# Nanobody substitutions against 5-carboxymethyl-2-hydroxymuconate Delta-isomerase

Target, the isomerase from Pseudomonadaceae: MPHCLIEAAREVAELIAPQALLQLVHEQAAASGLFRPDEIKVRLSLHEHHCVGGEPGPFVHLIFYLLSGRSDEDKRALSRRIVRALVQHLPQVPAISLDMREMQRELFSNRRNCQDD

Starting nanobody, numbered sequentially rather than by an antibody scheme: QVQLVESGGGLVQPGGSLRLSCAASGFDLIKSVMNWVRQPPGKGLEWVSDIVGKFAVTTYADSVEGRFTIIRDNDKKMVYLQMTSLKTEDTAVYYCARGPHLLRPTVSRSLFDYEGQGTQVTVSS

Computed backbone of the complex, before any changes:
């Protein structure tokens, strides 16, 4: 059930094709073994108006939502691997970061768990 | 059928270089997570490096970062481990293995769905 939101400066789309960026992030999440690959959702928002340190400059920031229950060690290792992958493929972007956020399992709803049995 | 065959091990002096090869057959290398792992004498299995997916993203254990390079040749169906600045602590049997990303440096063989027979690397004067 992970949702990964990629927030990026618009000019990042000139450095890497949007679809390639989505696939890169999906590959790293899928390869972790923490999720079924078909559960992983990745999306990109390109920001026309942005600044870094008060100046127009490129950034990539990910918000990675996952259900509660994974250890901090596994979450930290996954976040570092995704950021390393982005650094390898976006050396021109100095501001790259990822924030891991847990969704409370008891409050999470989707099509599957809303089916009465 | 999936096969992984390692080669290129040998005896080398400290500070030397060596390149290990892994011939991979029976699967699509670019859709895979490929690993080098090693077993030092009398010790458990240690993860060394991986190369992941279409974009060939590489990751290394802290103990080898900056000294070892994992390389994948999709056309030749080969995975290499270029080792430089070798230390006596690098003495081990090295295995090529297919499996998920290793999130931790200490590993069990059960994490991989396939591995080869290994190749011995000995670093000594």
């Amino acid at each position: 059930m992970p949702h990964c939101l990629i927030e990026a400066a618009r000019e990042v789309a000139e450095l890497i094709a949007p679809q390639a960026l989505l696939q890169l992030v999906h590959e790293q999440a899928a390869a972790s073994g923490l999720f079924r690959p078909d559960e992983i959702k990745v999306r990109l928002s390109l920001h026309e108006h942005h600044c870094v340190g008060g100046e127009p400059g490129p950034f990539v920031h990910l918000i990675f939502y996952l259900l509660s229950g994974r250890s901090d060690e596994d979450k930290r290792a996954l976040s570092r691997r995704i950021v390393r992958a982005l650094v390898q493929h976006l050396p021109q972007v100095p501001a790259i970061s990822l924030d891991m956020r847990e969704m409370q399992r008891e409050l999470f709803s989707n099509r599957r768990n809303c089916q009465d049995d | 059928q999936v096969q992984l065959v390692e080669s290129g091990g040998g005896l080398v002096q400290p500070g030397g270089s060596l390149r290990l090869s892994c011939a991979a057959s029976g699967f699509d290398l670019i859709k895979s997570v490929m690993n080098w792992v090693r077993q030092p004498p009398g010790k458990g299995l240690e993860w060394v490096s991986d190369i992941v997916g279409k974009f060939a993203v590489t990751t290394y254990a802290d103990s080898v970062e900056g000294r070892f390079t994992i390389i994948r040749d999709n056309d030749k169906k080969m995975v290499y481990l270029q080792m430089t600045s070798l230390k006596t602590e690098d003495t081990a049997v090295y295995y090529c293995a297919r499996g998920p990303h290793l999130l931790r440096p200490t590993v069990s063989r059960s994490l991989f769905d396939y591995e080869g027979q290994g190749t011995q690397v000995t670093v000594s004067s």

None of these binders has been made or assayed; all structures and outcomes are computed.

Trial 1. Gly53→Lys/Lys54→Arg changes a binder glycine that grazes target Glu27 and a lysine that has a backbone hydrogen bond to it. In the model, the pair appears to impair binding severely, so the starting design remains the incumbent. No reliable pose emerges. Positive charge might suit a glutamate, but position 53 may lack room for a long side chain.

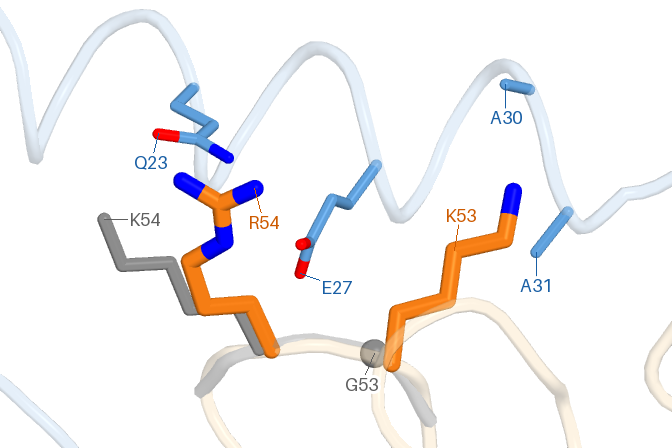
Gly53→Lys/Lys54→Arg overlaid on the earlier pose, with old side chains gray, new ones orange, and target Gln23, Glu27, Ala30 and Ala31 blue. Throughout, dashed lines are the polar contacts of just the one model drawn; the text follows the consensus of the predictions, so the two can differ.

Trial 2. His101→Met/Leu102→Glu replaces a histidine hydrogen-bonded to target Ala31, backbone to backbone, and a leucine with no lasting contact. The predicted outcome is a large loss of binding. The variant cannot be placed with confidence. A charge at 102 may be unwelcome, though the two effects cannot be separated.

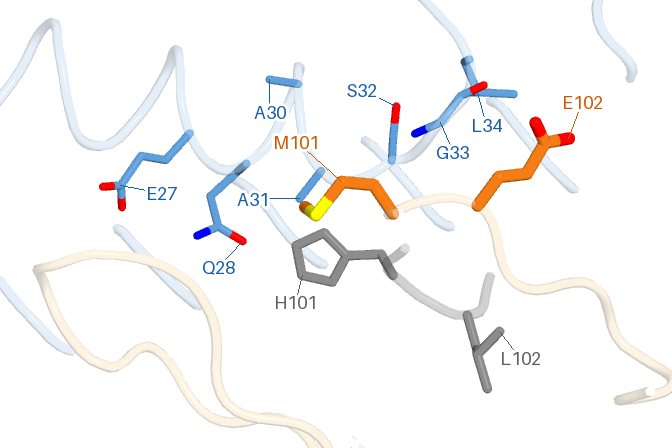
His101→Met/Leu102→Glu on the earlier pose, near target Ala31, Ser32 and Gly33.

Trial 3. Val52→Leu/Arg104→Tyr alters a valine that brushes target Glu27, Gln28 and Ala31, and an arginine salt-bridged to target Asp74. This binder is predicted to engage far less tightly than the incumbent. Its contacts are unresolved, but tyrosine cannot keep the salt bridge, and leucine may crowd the helix.

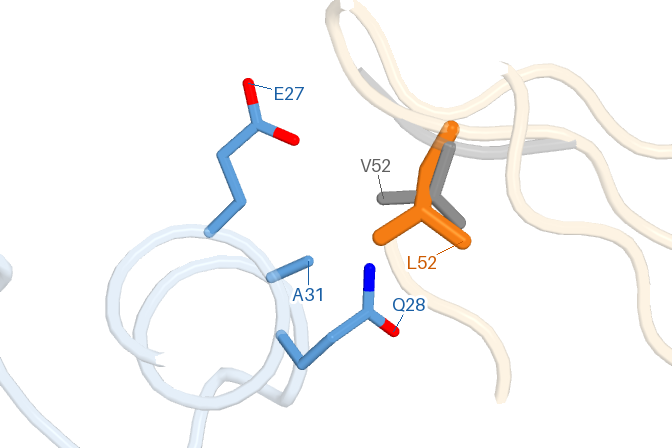
Val52→Leu on the earlier pose, near target Glu27, Gln28 and Ala31.

Trial 4. Val33→Met/His101→Phe changes two partners of target Ala31: the valine rests against it, and the histidine bonds to its backbone. With both substitutions in place, predicted affinity falls. The pose is uncertain, though two bulkier side chains may compete for the same space.

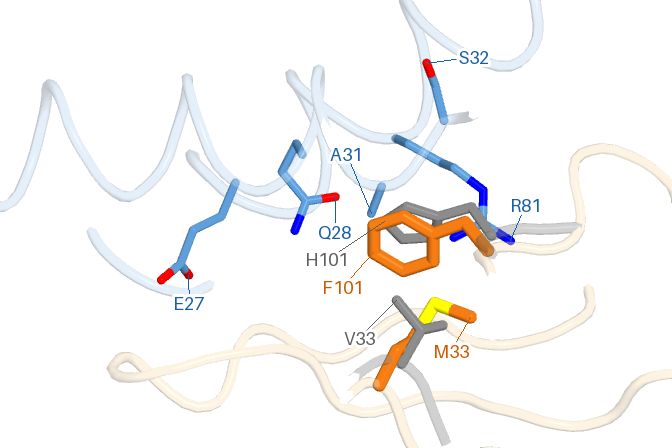
Val33→Met/His101→Phe beside target Gln28, Ala31, Ser32 and Arg81.

Trial 5. Phe55→Asn/Thr59→Glu replaces a phenylalanine lying against target Ala20, Gln23, Leu24 and His89, with a backbone hydrogen bond to the last, and a threonine that skims target Arg84. The variant is expected to engage much less strongly than the incumbent. No clear binding mode results, plausibly because a small amide cannot cover the ring's partly nonpolar patch.

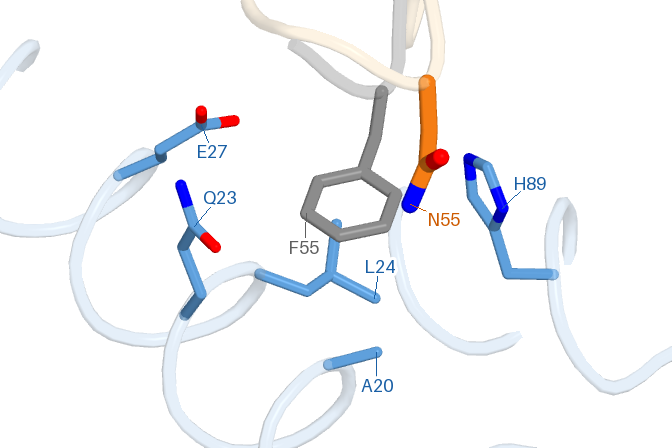
Phe55→Asn on the earlier pose, near target Ala20, Leu24 and His89.

Trial 6. Val57→Gln/Arg104→Lys alters the valine seated on target Gln28 and Ala85 and the arginine paired with target Asp74. As modeled, it appears to weaken binding greatly. There is no dependable pose. Glutamine may be too long and polar for the valine's place, while lysine keeps the charge but has less reach than arginine.

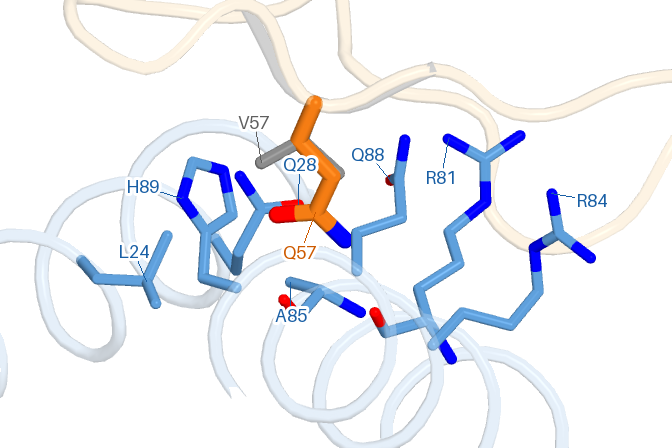
Val57→Gln on the earlier pose, near target Gln28, Ala85 and Gln88.

Trial 7. Val33→Lys/Leu102→Glu puts charges in place of the valine touching target Ala31 and a leucine without a steady partner. The computed outcome is a large loss of binding. The new contacts are unknown, but burying lysine against alanine would probably be costly.

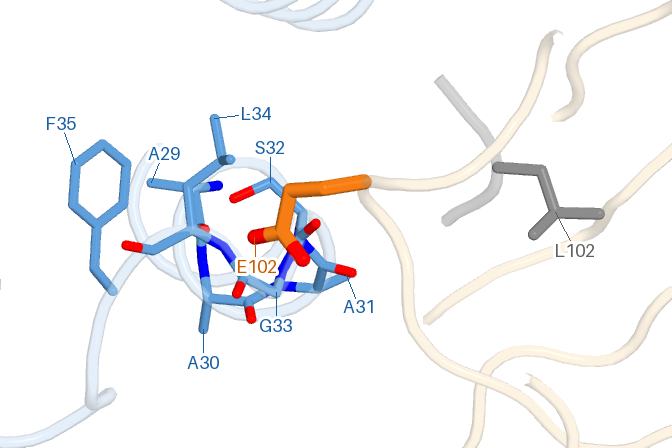
Leu102→Glu on the earlier pose, near target Ala29 through Phe35.

Trial 8. Thr58→Phe/Leu102→Asp changes the same leucine and a threonine with side-chain and backbone hydrogen bonds to target Gln88. The binder bearing both is predicted to engage far less tightly than the incumbent. It finds no convincing pose; the lost hydroxyl, the added ring or the acid could each contribute.

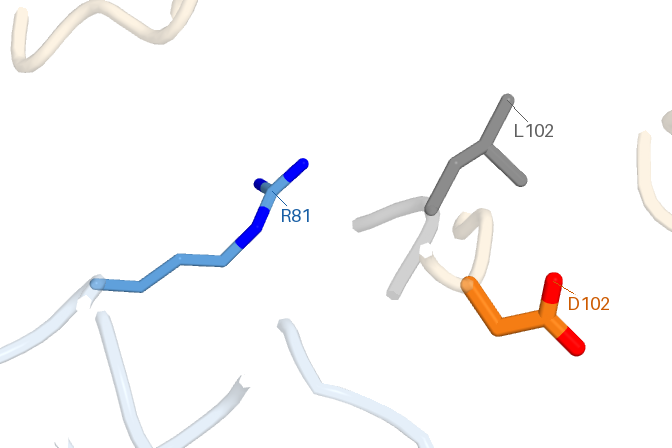
Leu102→Asp on the earlier pose, near target Arg81.

Trial 9. Gly53→Asn/Thr58→Gln enlarges the glycine beside target Glu27 and the threonine bonded to target Gln88. When both go in, predicted affinity falls steeply. The placement is unreliable. Glutamine can still form hydrogen bonds, so fit may be the issue, including a possible need for glycine at 53.

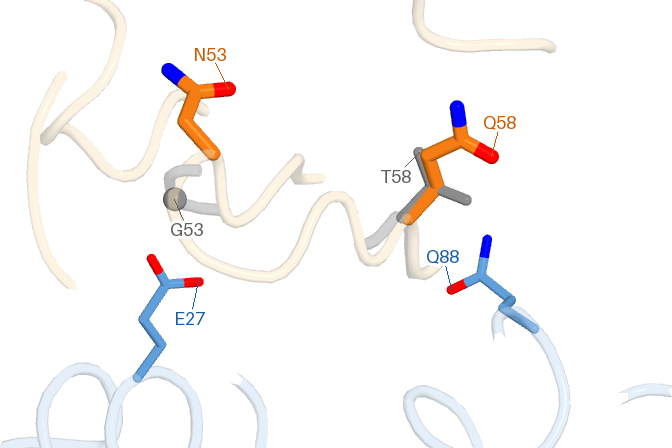
Gly53→Asn/Thr58→Gln on the earlier pose, near target Glu27 and Gln88.

Trial 10. Lys54→Asn/Phe55→Tyr changes the lysine bonded to target Glu27 and the ring lying on target Ala20, Gln23, Leu24 and His89. The modeled variant engages less strongly than the incumbent. Its pose is doubtful. The patch may dislike a hydroxyl, or the lysine's charge may matter near the glutamate.

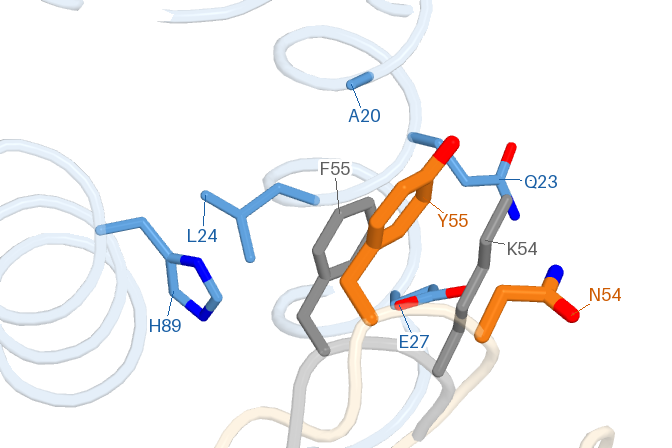
Lys54→Asn/Phe55→Tyr beside target Gln23, Leu24, Glu27 and His89.

Trial 11. His101→Met/Leu111→Asp replaces the histidine bonded to target Ala31 and a leucine with no persistent contact. In the model, it appears to enhance binding greatly, and the variant becomes the incumbent. Binder Met101 keeps the backbone bond and nestles against target Gln28, Ala31, Ser32 and Arg81, while binder Asp111 has no steady partner. Binder Phe55 gains a backbone hydrogen bond to target Glu27, and binder Val33 loses its contact with target Ala31. Flexible methionine plausibly fills space between two helices. However, trial 2 also contains Met101, so the accompanying substitution matters and methionine cannot take sole credit.

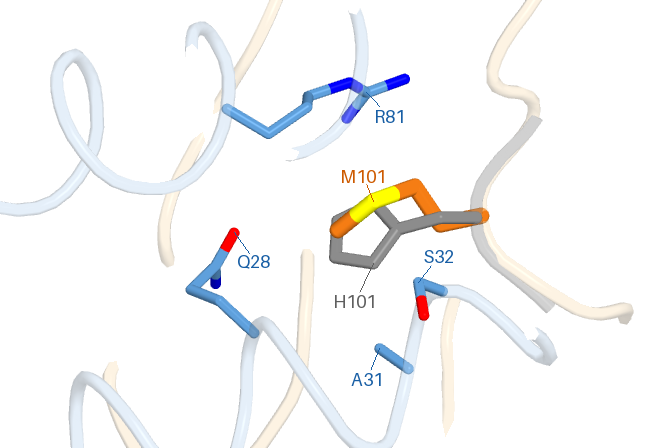
His101→Met beside target Gln28, Ala31, Ser32 and Arg81.

Trial 12. Met101→Asp/Leu102→Tyr replaces that nestled methionine and a leucine that now has a backbone hydrogen bond to target Arg81. The predicted outcome is a large loss of binding. No pose is trustworthy. Short, charged aspartate probably cannot reproduce methionine's packing, and tyrosine may add crowding.

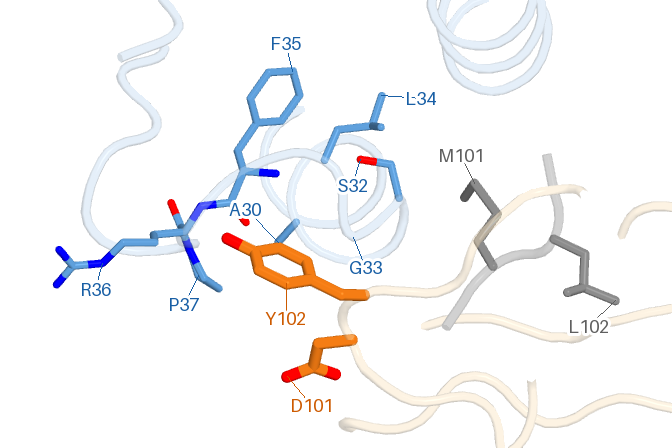
Met101→Asp/Leu102→Tyr on the earlier pose, near target Ser32 through Pro37.

Trial 13. Leu102→Gly/Ser110→Glu changes the leucine bonded to target Arg81 and a serine without a stable contact. This binder is predicted to engage more tightly than the incumbent, and both substitutions carry forward. Binder Gly102 keeps the backbone bond, Glu110 makes no regular contact, and Val33 again meets target Ala31. Glycine may let the loop settle, but the contacts do not fully explain the gain.

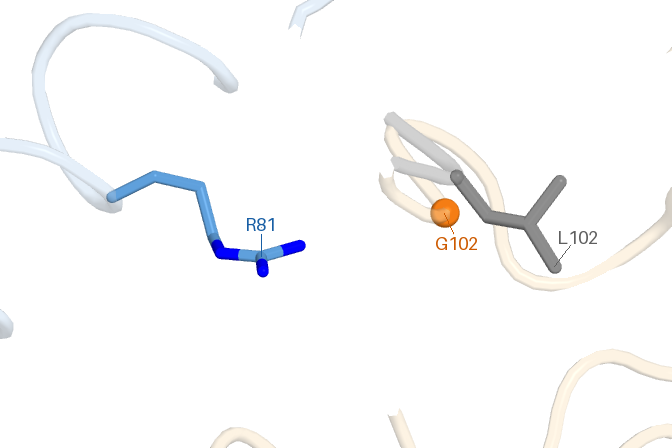
Leu102→Gly beside target Arg81.

Trial 14. Met101→Asp/Arg104→Tyr replaces the methionine against target Gln28, Ala31, Ser32 and Arg81, and an arginine now salt-bridged to target Glu73 and Asp74. With this pair, predicted affinity falls sharply. The complex is poorly defined, probably because nonpolar packing and charge pairing are removed together.

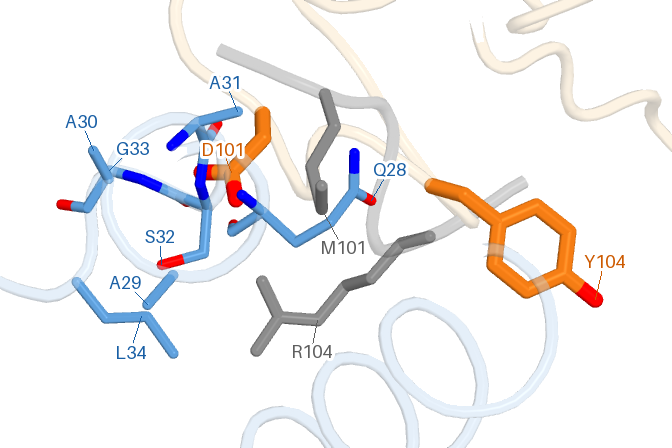
Met101→Asp/Arg104→Tyr on the earlier pose, with target Gln28 through Leu34.

Trial 15. Phe55→Asn/Met101→Gly shrinks the side chains covering the target patches around Leu24 and Ala31, respectively. The variant is expected to engage far less strongly than the incumbent. It has no settled pose. Backbone bonds remain chemically possible, which suggests that lost side-chain packing is the cost.

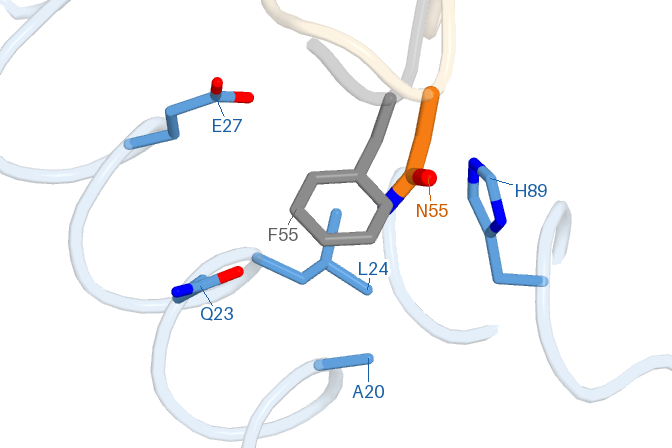
Phe55→Asn on the earlier pose, near target Gln23, Leu24 and His89.

Trial 16. Phe55→Arg/Leu103→Ile changes the ring by target Leu24 and His89 and a leucine resting on target Ser32, Leu34 and Ala77. As modeled, it appears to impair binding heavily. New contacts cannot be assigned. Arginine may be too polar for the ring's site, and isoleucine's branching may not fit the leucine's.

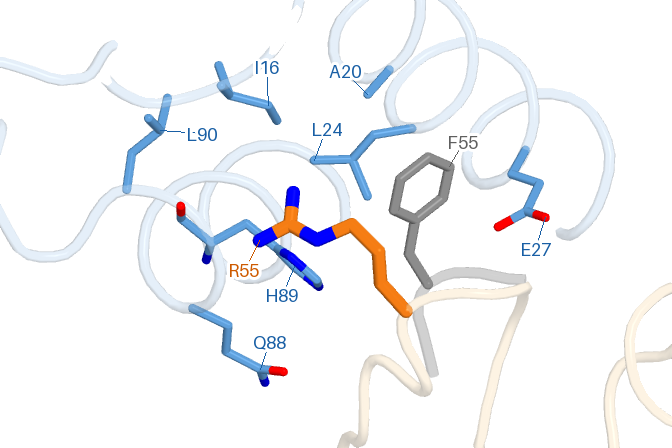
Phe55→Arg on the earlier pose, near target Leu24, Glu27 and His89.

Trial 17. Lys54→His/Thr59→Gln replaces a lysine now hydrogen-bonded to target Gln23 and Glu27, and a threonine that both touches and hydrogen-bonds to target Arg81. The computed outcome is a large loss of binding. No firm pose is found. Both replacements are polar, so length and geometry may count for more than polarity alone.

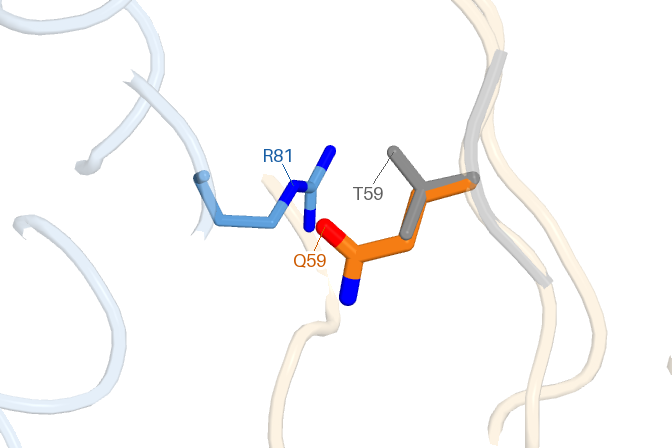
Thr59→Gln on the earlier pose, near target Arg81.

Trial 18. Val52→Arg/Leu103→Asn alters a valine in glancing contact with target Glu27, Gln28, Ala31 and Arg81, and the leucine on target Ser32, Leu34 and Ala77. This binder is predicted to engage far less tightly than the incumbent. Its placement is uncertain. The new arginine may repel target Arg81, while asparagine would give up nonpolar contact.

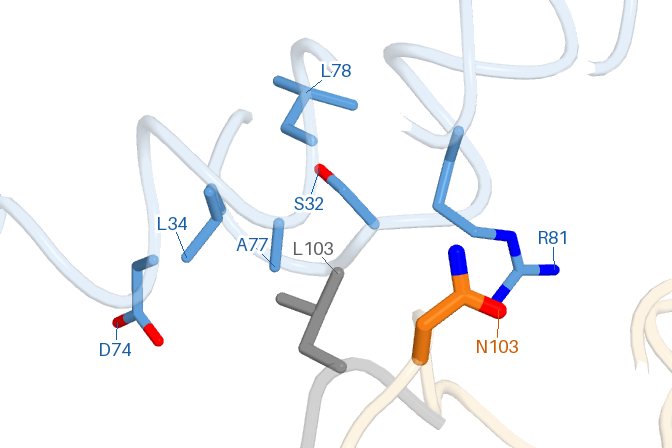
Leu103→Asn on the earlier pose, near target Ser32, Leu34 and Ala77.

The best design is that of trial 13, which carries His101→Met/Leu102→Gly/Ser110→Glu/Leu111→Asp. It has a confidently modeled interface and is predicted to bind far better than the start.

Final sequence: QVQLVESGGGLVQPGGSLRLSCAASGFDLIKSVMNWVRQPPGKGLEWVSDIVGKFAVTTYADSVEGRFTIIRDNDKKMVYLQMTSLKTEDTAVYYCARGPMGLRPTVSREDFDYEGQGTQVTVSS

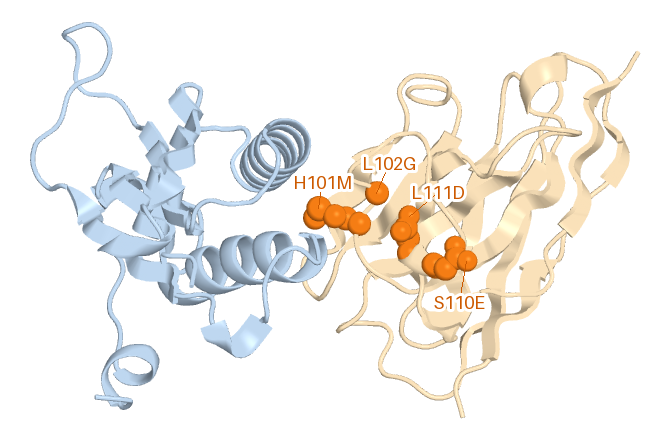
The final complex, with the target pale blue, the binder pale orange and side chains that differ from the start as orange spheres.

The predictions favor nonpolar binder side chains along the target's helices: Phe55 by target Ala20, Leu24 and His89; Val57 on target Gln28 and Ala85; Val33 on target Ala31; Met101 between target Ala31 and Arg81; and Leu103 on target Leu34 and Ala77.

They also favor keeping the polar contacts. Target Arg81 is held by a salt bridge from binder Asp50 and hydrogen bonds from binder Thr59 and Gly102. Binder Arg104 supplies a long cationic side chain for target Glu73 and Asp74, binder Lys54 bonds to target Gln23 and Glu27, and binder Thr58 bonds to target Gln88. Acids at binder positions 110 and 111 accompany the gains without steady contacts, so their role is unclear.

Since every trial pairs two substitutions, cautions about single positions are inferences. In the binder, the predictions disfavor enlarging 33, 52 or 53, putting polar or charged residues at 55, 57 or 103, shortening Met101, placing acids or a large ring at 102, and replacing Lys54, Thr58, Thr59 or Arg104.